Interviewer: The target is a glutaminase from the Terrabacteria group, with this sequence: MTDRVGKDAVQRTRAALDAATDRLRAAEVRDEALGEYVEPRAVLGIRREPTIRSLGRVWRVGALLLGSSPETAGGVWATGRITRVTDPGRQQFVSVSAEVRRAYRAAAAKGHFTAGDTVNHGAVPIPLDDSLVDADGVLAVVDGEPVVRWSPTAGTTVPLDDYLRDRVALLVDPPRGATD

The starting minibinder is: MSFEEDLDDFLEFLREFPDNPIFAYYASRAEKLREELRRARSEGERERVRERVRDLYREFFYDTGVYEGFEAFIQ

Backbone model:
Amino acid sequence: MTDRVGKDAVQRTRAALDAATDRLRAAEVRDEALGEYVEPRAVLGIRREPTIRSLGRVWRVGALLLGSSPETAGGVWATGRITRVTDPGRQQFVSVSAEVRRAYRAAAAKGHFTAGDTVNHGAVPIPLDDSLVDADGVLAVVDGEPVVRWSPTAGTTVPLDDYLRDRVALLVDPPRGATD
Amino acid sequence: MSFEEDLDDFLEFLREFPDNPIFAYYASRAEKLREELRRARSEGERERVRERVRDLYREFFYDTGVYEGFEAFIQ
């Protein structure tokens, strides 16, 4: 599918993502940090602790991260994990998942982020090119139409335009929280 | 990990982001379901509440894209 239909769908994908970005910027929706987890390795026999290195800013639009800063402009990522920039706390062996989250908090704390920020890491960049055609990831072109695979269960798709409209609306006007 | 332990972990995770109104919304709903689960008096009632937690988690993932691998919530 390198024909006109595929190229047109990829261009529509870029246009839809750009329009969503314009809406988020106009509404001054709060963005989040994008970072890269840097794994530990020994240097001259000295063990180094993990850190998260800043890559810029993004809006988290459901399963997609959209670039919001000059460093990330025009970029899109499949969402990964998030951590808050805060004191990682003491290691308390409560559960495997809690220990993993504590380790990511510790790595984020070593980065150059604003306290209280949300850091997205483990995100996967999505090329906006012909590789989207019949891609098996979260963003794809299927039967000439841009779609998002939003469900953790296989096979569920939503048209990209619908997904972006719904998710941007949520960010612009979020539900009221239960705690005040 | 048991379903109840995963639900506790999910609530703890959501509450790490107290200034995010979407996470606050889901934390409130999850807390209510945790209380219902604690009050349940039969396995049938507990399973109905568990299914509502699974529905809540699917809704959370649809809204936020955040997948933290709470295996008990995914069939």
């Amino acid at each position: 599918m390198t024909d006109r239909v595929g190229k047109d769908a990829v261009q529509r994908t870029r246009a839809a993502l750009d329009a969503a970005t314009d809406r988020l910027r106009a509404a001054e929706v709060r963005d989040e940090a994008l970072g890269e987890y840097v794994e530990p390795r020994a240097v001259l026999g000295i063990r180094r602790e993990p850190t998260i290195r800043s890559l810029g800013r993004v809006w988290r639009v459901g399963a997609l991260l959209l670039g919001s800063s000059p460093e990330t402009a025009g970029g899109v990522w499949a969402t990964g994990r998030i951590t808050r920039v805060t004191d990682p706390g003491r290691q308390q062996f409560v559960s495997v998942s809690a220990e993993v989250r504590r380790a990511y908090r510790a790595a984020a704390a070593k980065g150059h982020f604003t306290a209280g920020d949300t850091v997205n890491h483990g995100a996967v960049p999505i090329p906006l090119d012909d590789s989207l055609v019949d891609a098996d990831g979260v963003l794809a072109v299927v039967d000439g139409e841009p779609v998002v695979r939003w469900s953790p269960t296989a096979g569920t798709t939503v048209p990209l335009d619908d997904y972006l409209r719904d998710r941007v609306a949520l960010l612009v006007d979020p539900p009221r929280g239960a705690t005040d | 990990m048991s379903f109840e332990e995963d639900l506790d972990d999910f609530l703890e995770f959501l509450r790490e982001f107290p200034d995010n109104p979407i996470f606050a919304y889901y934390a409130s709903r999850a807390e209510k379901l945790r209380e219902e689960l604690r009050r349940a008096r039969s396995e049938g009632e507990r399973e109905r509440v568990r299914e509502r937690v699974r529905d809540l988690y699917r809704e959370f993932f649809y809204d936020t894209g955040v997948y933290e691998g709470f295996e008990a919530f995914i069939q």

Every structure and binding effect we discuss is computed, not measured.

The first design changes the binder's Met1 to Asn, Asp19 to Gln and Glu68 to Val. What happens?

Designer: On the target, Met1 rests against Ser95, Asp19 forms salt bridges with Arg30 and Arg84 plus a backbone hydrogen bond with Arg30, and Glu68 pairs with Arg81. The set is computed to be neutral, so the starting design stays. Asn1 and Gln19 only graze the old partners, and Val68 loses touch. Those salt bridges may add little, perhaps because water competes for them.

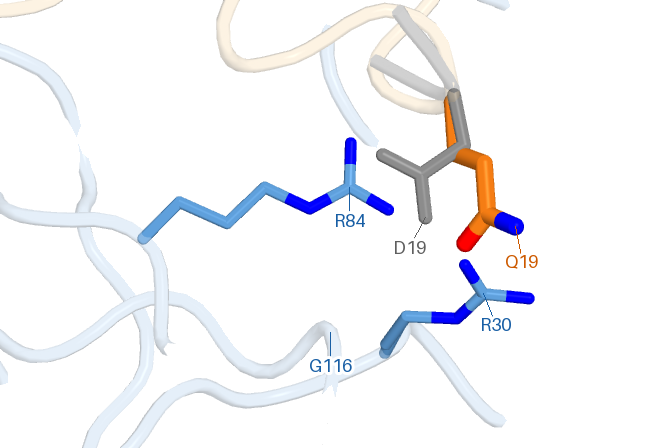
Binder Asp19 to Gln beside target Arg30 and Arg84, with the old side chain gray, the new one orange and target residues blue. In every panel, a dashed line is a polar contact in that particular model; the text goes by what most predictions agree on, which may be fewer bonds.

Interviewer: What about Phe17 to His in the binder?

Designer: Phe17, in the loop after the first helix, lies against the target's Ile82, Thr83, Arg84 and Thr118. The change is predicted to destabilize the complex and is dropped. Histidine keeps Ile82 and Arg84 and hydrogen bonds to Thr118, but loses Thr83. This patch of strands seems to prefer a larger, nonpolar ring to an extra hydrogen bond.

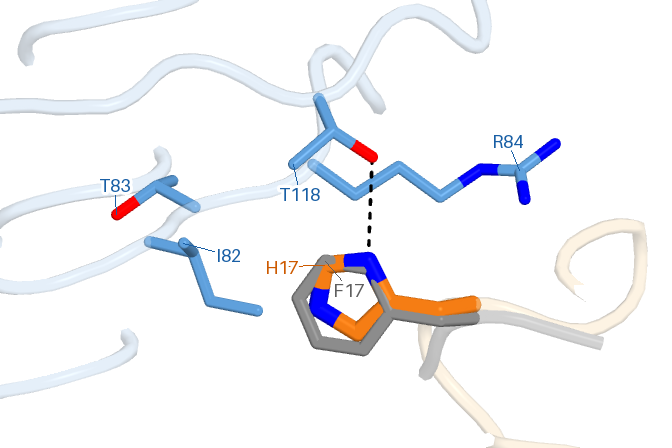
Binder Phe17 to His, with target Ile82, Thr83, Arg84 and Thr118.

Interviewer: How does the binder fare with Arg15 to Glu, Val66 to Leu and Gly69 to Phe?

Designer: Only Val66, in the tail after the third helix, has lasting target contacts, with Arg60 and Ile82. The combination is computed to be favorable and becomes the best design so far. Leu66 keeps both partners, and Glu15 stays off the interface. Phe69 brushes the target's Arg101, which gains a salt bridge with the binder's Glu68. That pairing, or added negative charge near an arginine-rich surface, may help, but no single change can be credited.

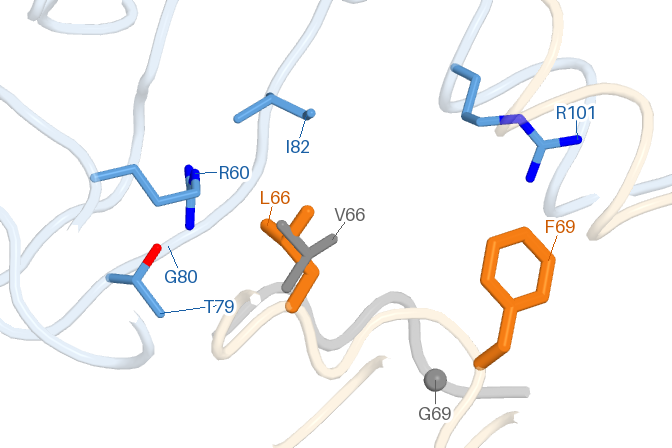
Binder Val66 to Leu and Gly69 to Phe, with target Arg60, Ile82 and Arg101.

Interviewer: On that new binder, what follows from Phe17 to Met, Asp19 to His and Thr64 to Arg?

Designer: Phe17 covers the patch around the target's Ile82, Asp19 pairs with its Arg30 and Arg84, and Thr64, ending the third helix, makes a backbone hydrogen bond with its Arg60. This design is predicted to destabilize the complex greatly and is set aside. The binder cannot be placed reliably, so there are no new contacts to describe. Removing an acid and adding an arginine near target arginines could hurt, as could losing the ring.

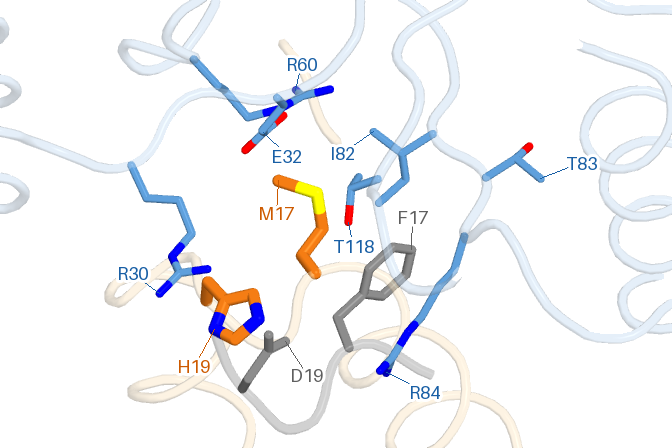
Binder Phe17 to Met and Asp19 to His, with target Arg30, Ile82, Arg84 and Thr118.

Interviewer: And Glu12 to Asn, in the binder's first helix?

Designer: Glu12 only just reaches the target's Arg101. Predicted stability is about the same, so glutamate stays. Asn12 has no regular partner, and the binder's Glu68 stops lying against the target's Arg81. Neither contact appears to matter much.

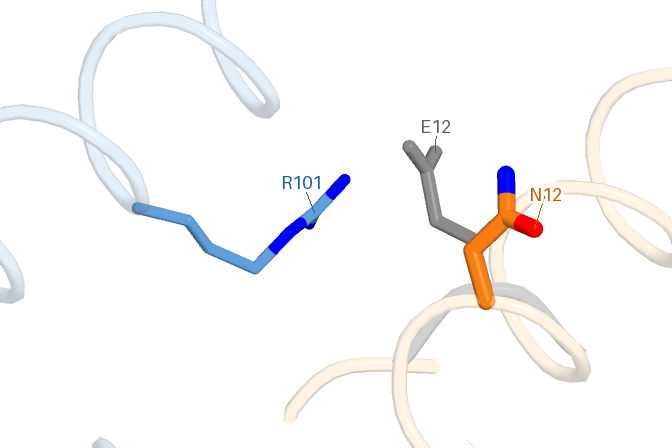
Binder Glu12 to Asn, near target Arg101.

Interviewer: What does changing the binder's Leu66 to Ile do?

Designer: Leu66 sits against the target's Arg60 and Ile82. The swap is computed to be neutral and is not kept. Isoleucine holds Ile82 but not Arg60, and the binder's Glu68 again eases off the target's Arg81. The exact branching of this nonpolar side chain seems unimportant.

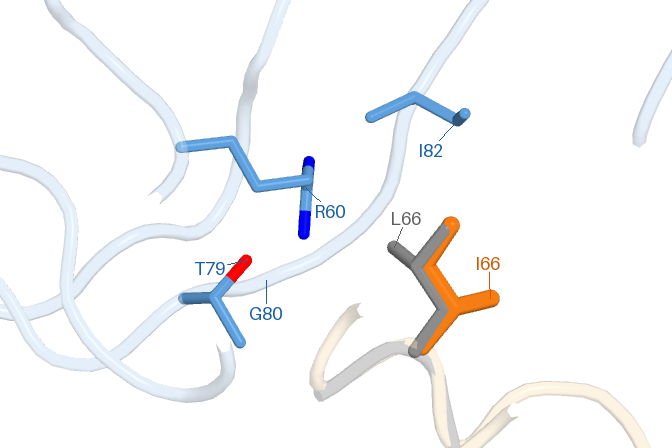
Binder Leu66 to Ile, with target Arg60 and Ile82.

Interviewer: How about Met1 to Ile, at the binder's tip?

Designer: Met1 leans on the target's Ser95. The complex is predicted to be about as stable as before, and methionine remains. Ile1 lets go of Ser95, while the target's Arg101 gains a salt bridge with the binder's Glu12 and loses some contact with its Glu68. Chain ends are often mobile, which may make this one a weak anchor.

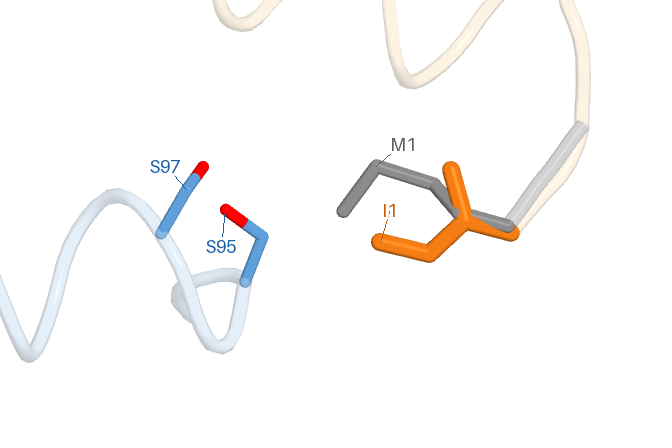
Binder Met1 to Ile, with target Ser95 and Ser97.

Interviewer: In the binder's tail, what comes of Tyr67 to Thr?

Designer: Tyr67 lies over the target's Gly80. The change is computed to be unfavorable and is discarded. Threonine hardly reaches Gly80. The binder's Glu68 loses its salt bridge with target Arg101, and its Phe70 leaves target Thr153, although its Glu12 picks up Arg101 and its Leu66 meets target Arg81. The cost may come from the tail settling differently.

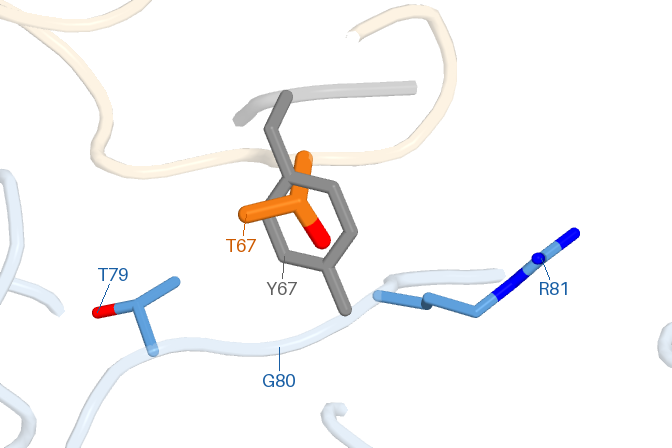
Binder Tyr67 to Thr, with target Thr79, Gly80 and Arg81.

Interviewer: Suppose the binder takes Asp9 to Glu, Leu66 to Val and Glu68 to Arg.

Designer: On the target, Asp9 bonds with Ser97 and Arg101, Leu66 touches Arg60 and Ile82, and Glu68 pairs with Arg81 and Arg101. Together the changes are computed to be neutral, and none is retained. Glu9 keeps both bonds, Val66 merely skims its partners, and Arg68 brings a like charge close to Arg101. A new salt bridge from the binder's Glu12 to Arg101 may offset that.

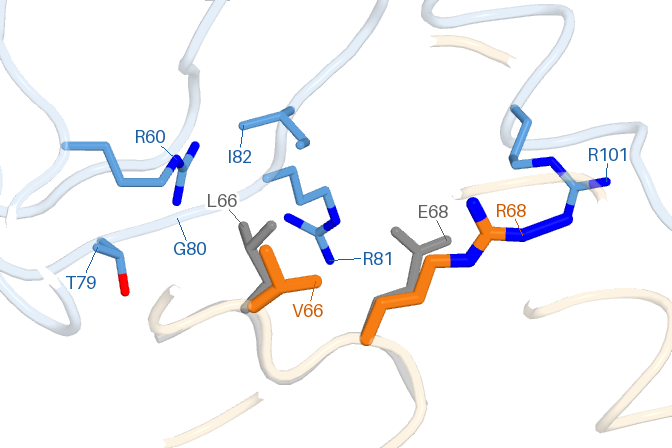
Binder Glu68 to Arg and Leu66 to Val, with target Arg60, Arg81, Ile82 and Arg101.

Interviewer: What is the prediction for the binder's Tyr67 to Lys?

Designer: The starting point is again tyrosine against the target's Gly80. Lysine is predicted to stabilize the complex, making this the best design so far. It only brushes the target's Thr79, while Tyr25 and Ser28 in the binder's second helix gain contact with target Ala178. The local contacts don't explain the gain; the binder may sit a little differently. Evidently, losing the ring cannot by itself explain the threonine result.

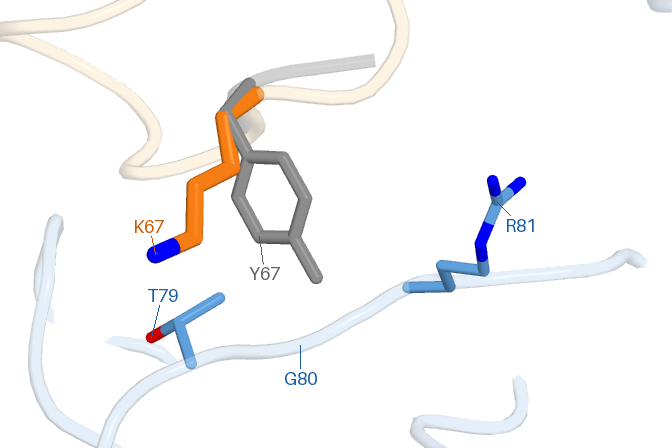
Binder Tyr67 to Lys, with target Thr79, Gly80 and Arg81.

Interviewer: With Lys67 in the binder, what about Glu12 to Asp?

Designer: Here Glu12 has no consistent target partner. The change is computed to make little difference and is left out. Asp12 grazes the target's Arg101, and the binder's Tyr25 slips off target Ala178, suggesting that this contact is dispensable.

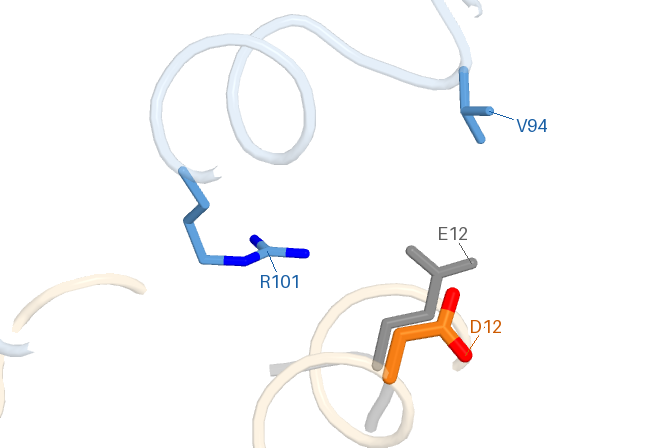
Binder Glu12 to Asp, with target Val94 and Arg101.

Interviewer: Next come the binder's Lys32 to Arg, Phe61 to Val and Phe70 to Glu. How do they do?

Designer: Lys32 is off the interface. Phe61, in the third helix, covers the target's Trp150, Ser151 and Pro152, and Phe70 touches its Thr153. The trio is computed to be favorable and is carried forward. Arg32 remains clear of the target, Val61 keeps only Trp150, and Glu70 lies along Pro152 and Thr153, hydrogen bonding to the latter. The binder also gains a backbone hydrogen bond from Tyr62 to target Tyr163, a salt bridge from Glu12 to target Arg101, and contact from Ile22 to target Pro175. Glutamate plausibly suits the threonine hydroxyl, though the three effects cannot be separated.

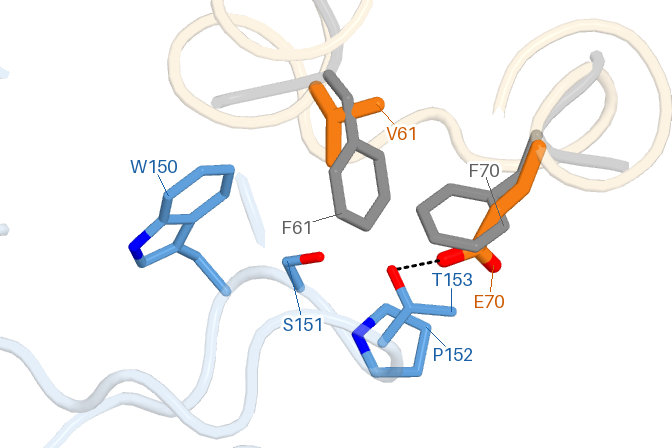
Binder Phe70 to Glu and Phe61 to Val, with target Trp150, Ser151, Pro152 and Thr153.

Interviewer: And Leu37 to Tyr, in the binder's second helix?

Designer: Leu37 makes no lasting contact with the target. The computed effect is neutral, so leucine stays. Tyrosine finds no partner either, which probably explains the result, although the binder's Ile22 loses target Pro175.

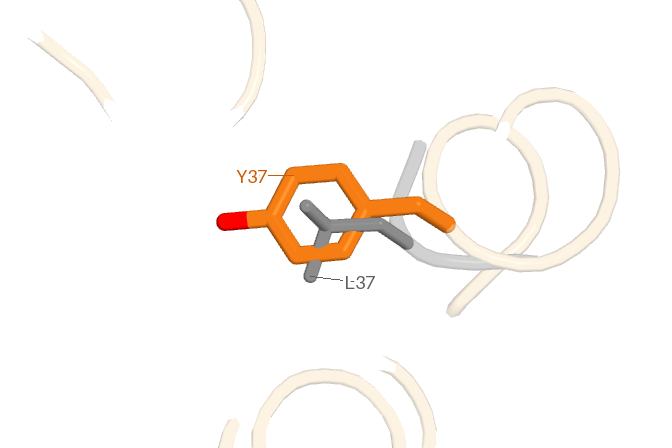
Binder Leu37 to Tyr, with no target residue near enough to show.

Interviewer: What happens with Gly65 to Met, Leu66 to Trp and Ile74 to Val, all in the binder's tail?

Designer: Gly65 lightly touches the target's Gly62, Ala63, Thr79 and Gly80, Leu66 meets its Arg60 and Ile82, and Ile74 rests on its Thr153. The design is computed to be strongly unfavorable and goes no further. On the target, Met65 presses against Gly62, Ala63 and Trp150, Trp66 trades Arg60 for Arg81, and Val74 loses Thr153. The contacts recently gained by the binder's Glu12, Ile22 and Tyr62 disappear. Added bulk may wedge the surfaces apart, but the shorter Val74 could contribute too.

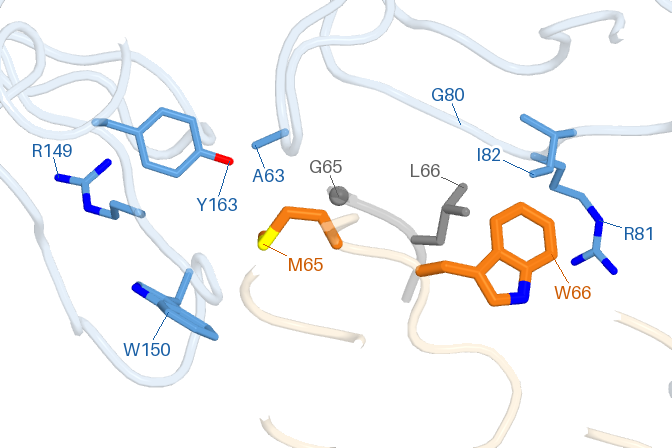
Binder Gly65 to Met and Leu66 to Trp, with target Ala63, Arg81, Ile82 and Trp150.

Interviewer: How about the binder's Leu7 to Ile, Phe23 to Ile and Glu35 to Arg?

Designer: Only Phe23, in the second helix, engages the target, at Ile82. Stability is predicted to be essentially unchanged, and the best design so far stands. Ile23 scarcely reaches Ile82, the other two remain off the interface, and the binder's Ile22 loses target Pro175. Other binder residues around Ile82 may make this ring less necessary.

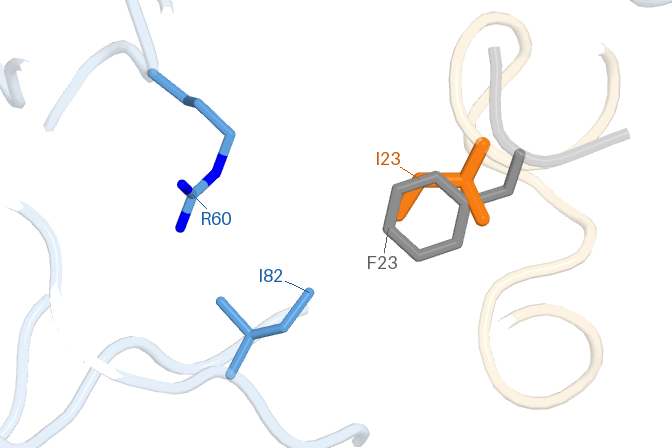
Binder Phe23 to Ile, with target Arg60 and Ile82.

Interviewer: What do Glu16 to Asp, Asp19 to Tyr and Thr64 to Trp do for the binder?

Designer: Glu16 forms salt bridges with the target's Arg101 and Arg105 and a backbone hydrogen bond with its Arg84. Asp19 pairs with that Arg84, and Thr64 has its backbone bond with target Arg60. These changes are predicted to destabilize the complex severely and are rejected. The shorter Asp16 loses Arg101, and Tyr19 gives up the salt bridge to lie on target Arg30. Trp64 spreads over the target's Arg60, Gly62, Arg167 and Leu170. Despite some new contacts elsewhere, the binder's Val61 leaves target Trp150 and its Tyr62 loses the bond to target Tyr163. Tryptophan may displace the third helix, with weaker charge pairing adding to the cost.

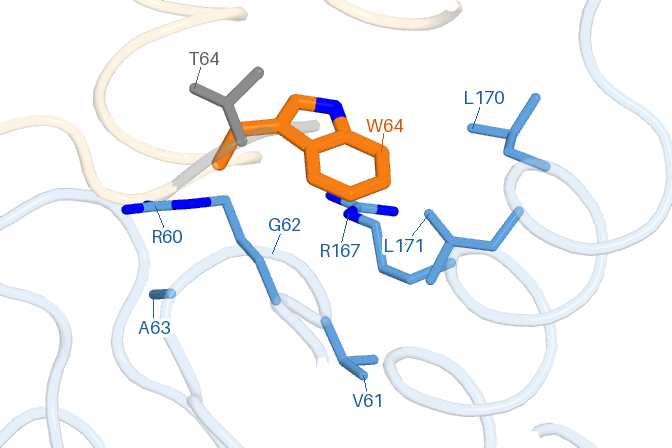
Binder Thr64 to Trp, with target Arg60, Gly62, Arg167 and Leu170.

Interviewer: Which design is best overall?

Designer: The one carrying Arg15 to Glu, Lys32 to Arg, Phe61 to Val, Val66 to Leu, Tyr67 to Lys, Gly69 to Phe and Phe70 to Glu. It is computed to be far more favorable than the start, with a confidently predicted interface.

Its sequence is: MSFEEDLDDFLEFLEEFPDNPIFAYYASRAERLREELRRARSEGERERVRERVRDLYREFVYDTGLKEFEEAFIQ

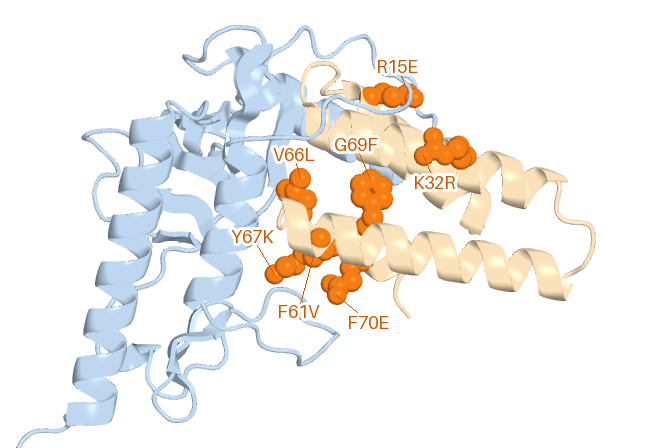
The whole final complex, with the target pale blue, the binder pale orange and side chains that differ from the start as orange spheres.

Interviewer: So what does this target want from a binder?

Designer: The predictions favor nonpolar cover for the target's Ile82, supplied by the binder's Phe13, Phe17, Phe23 and Leu66. Phenylalanine beats histidine at 17, while 23 and 66 tolerate isoleucine. Around that patch, the binder's acidic Asp9, Glu12, Glu16, Asp19 and Asp63 meet target arginines, though not every salt bridge is needed. The binder's Val61 and Tyr62 cover target Trp150, and its Glu70 offers target Thr153 a hydrogen bond. Lysine at binder position 67 is the only change favored on its own.

The predictions argue against threonine at 67. They also caution against large side chains at binder positions 64 and 65: every strongly unfavorable design has one, though always alongside other changes.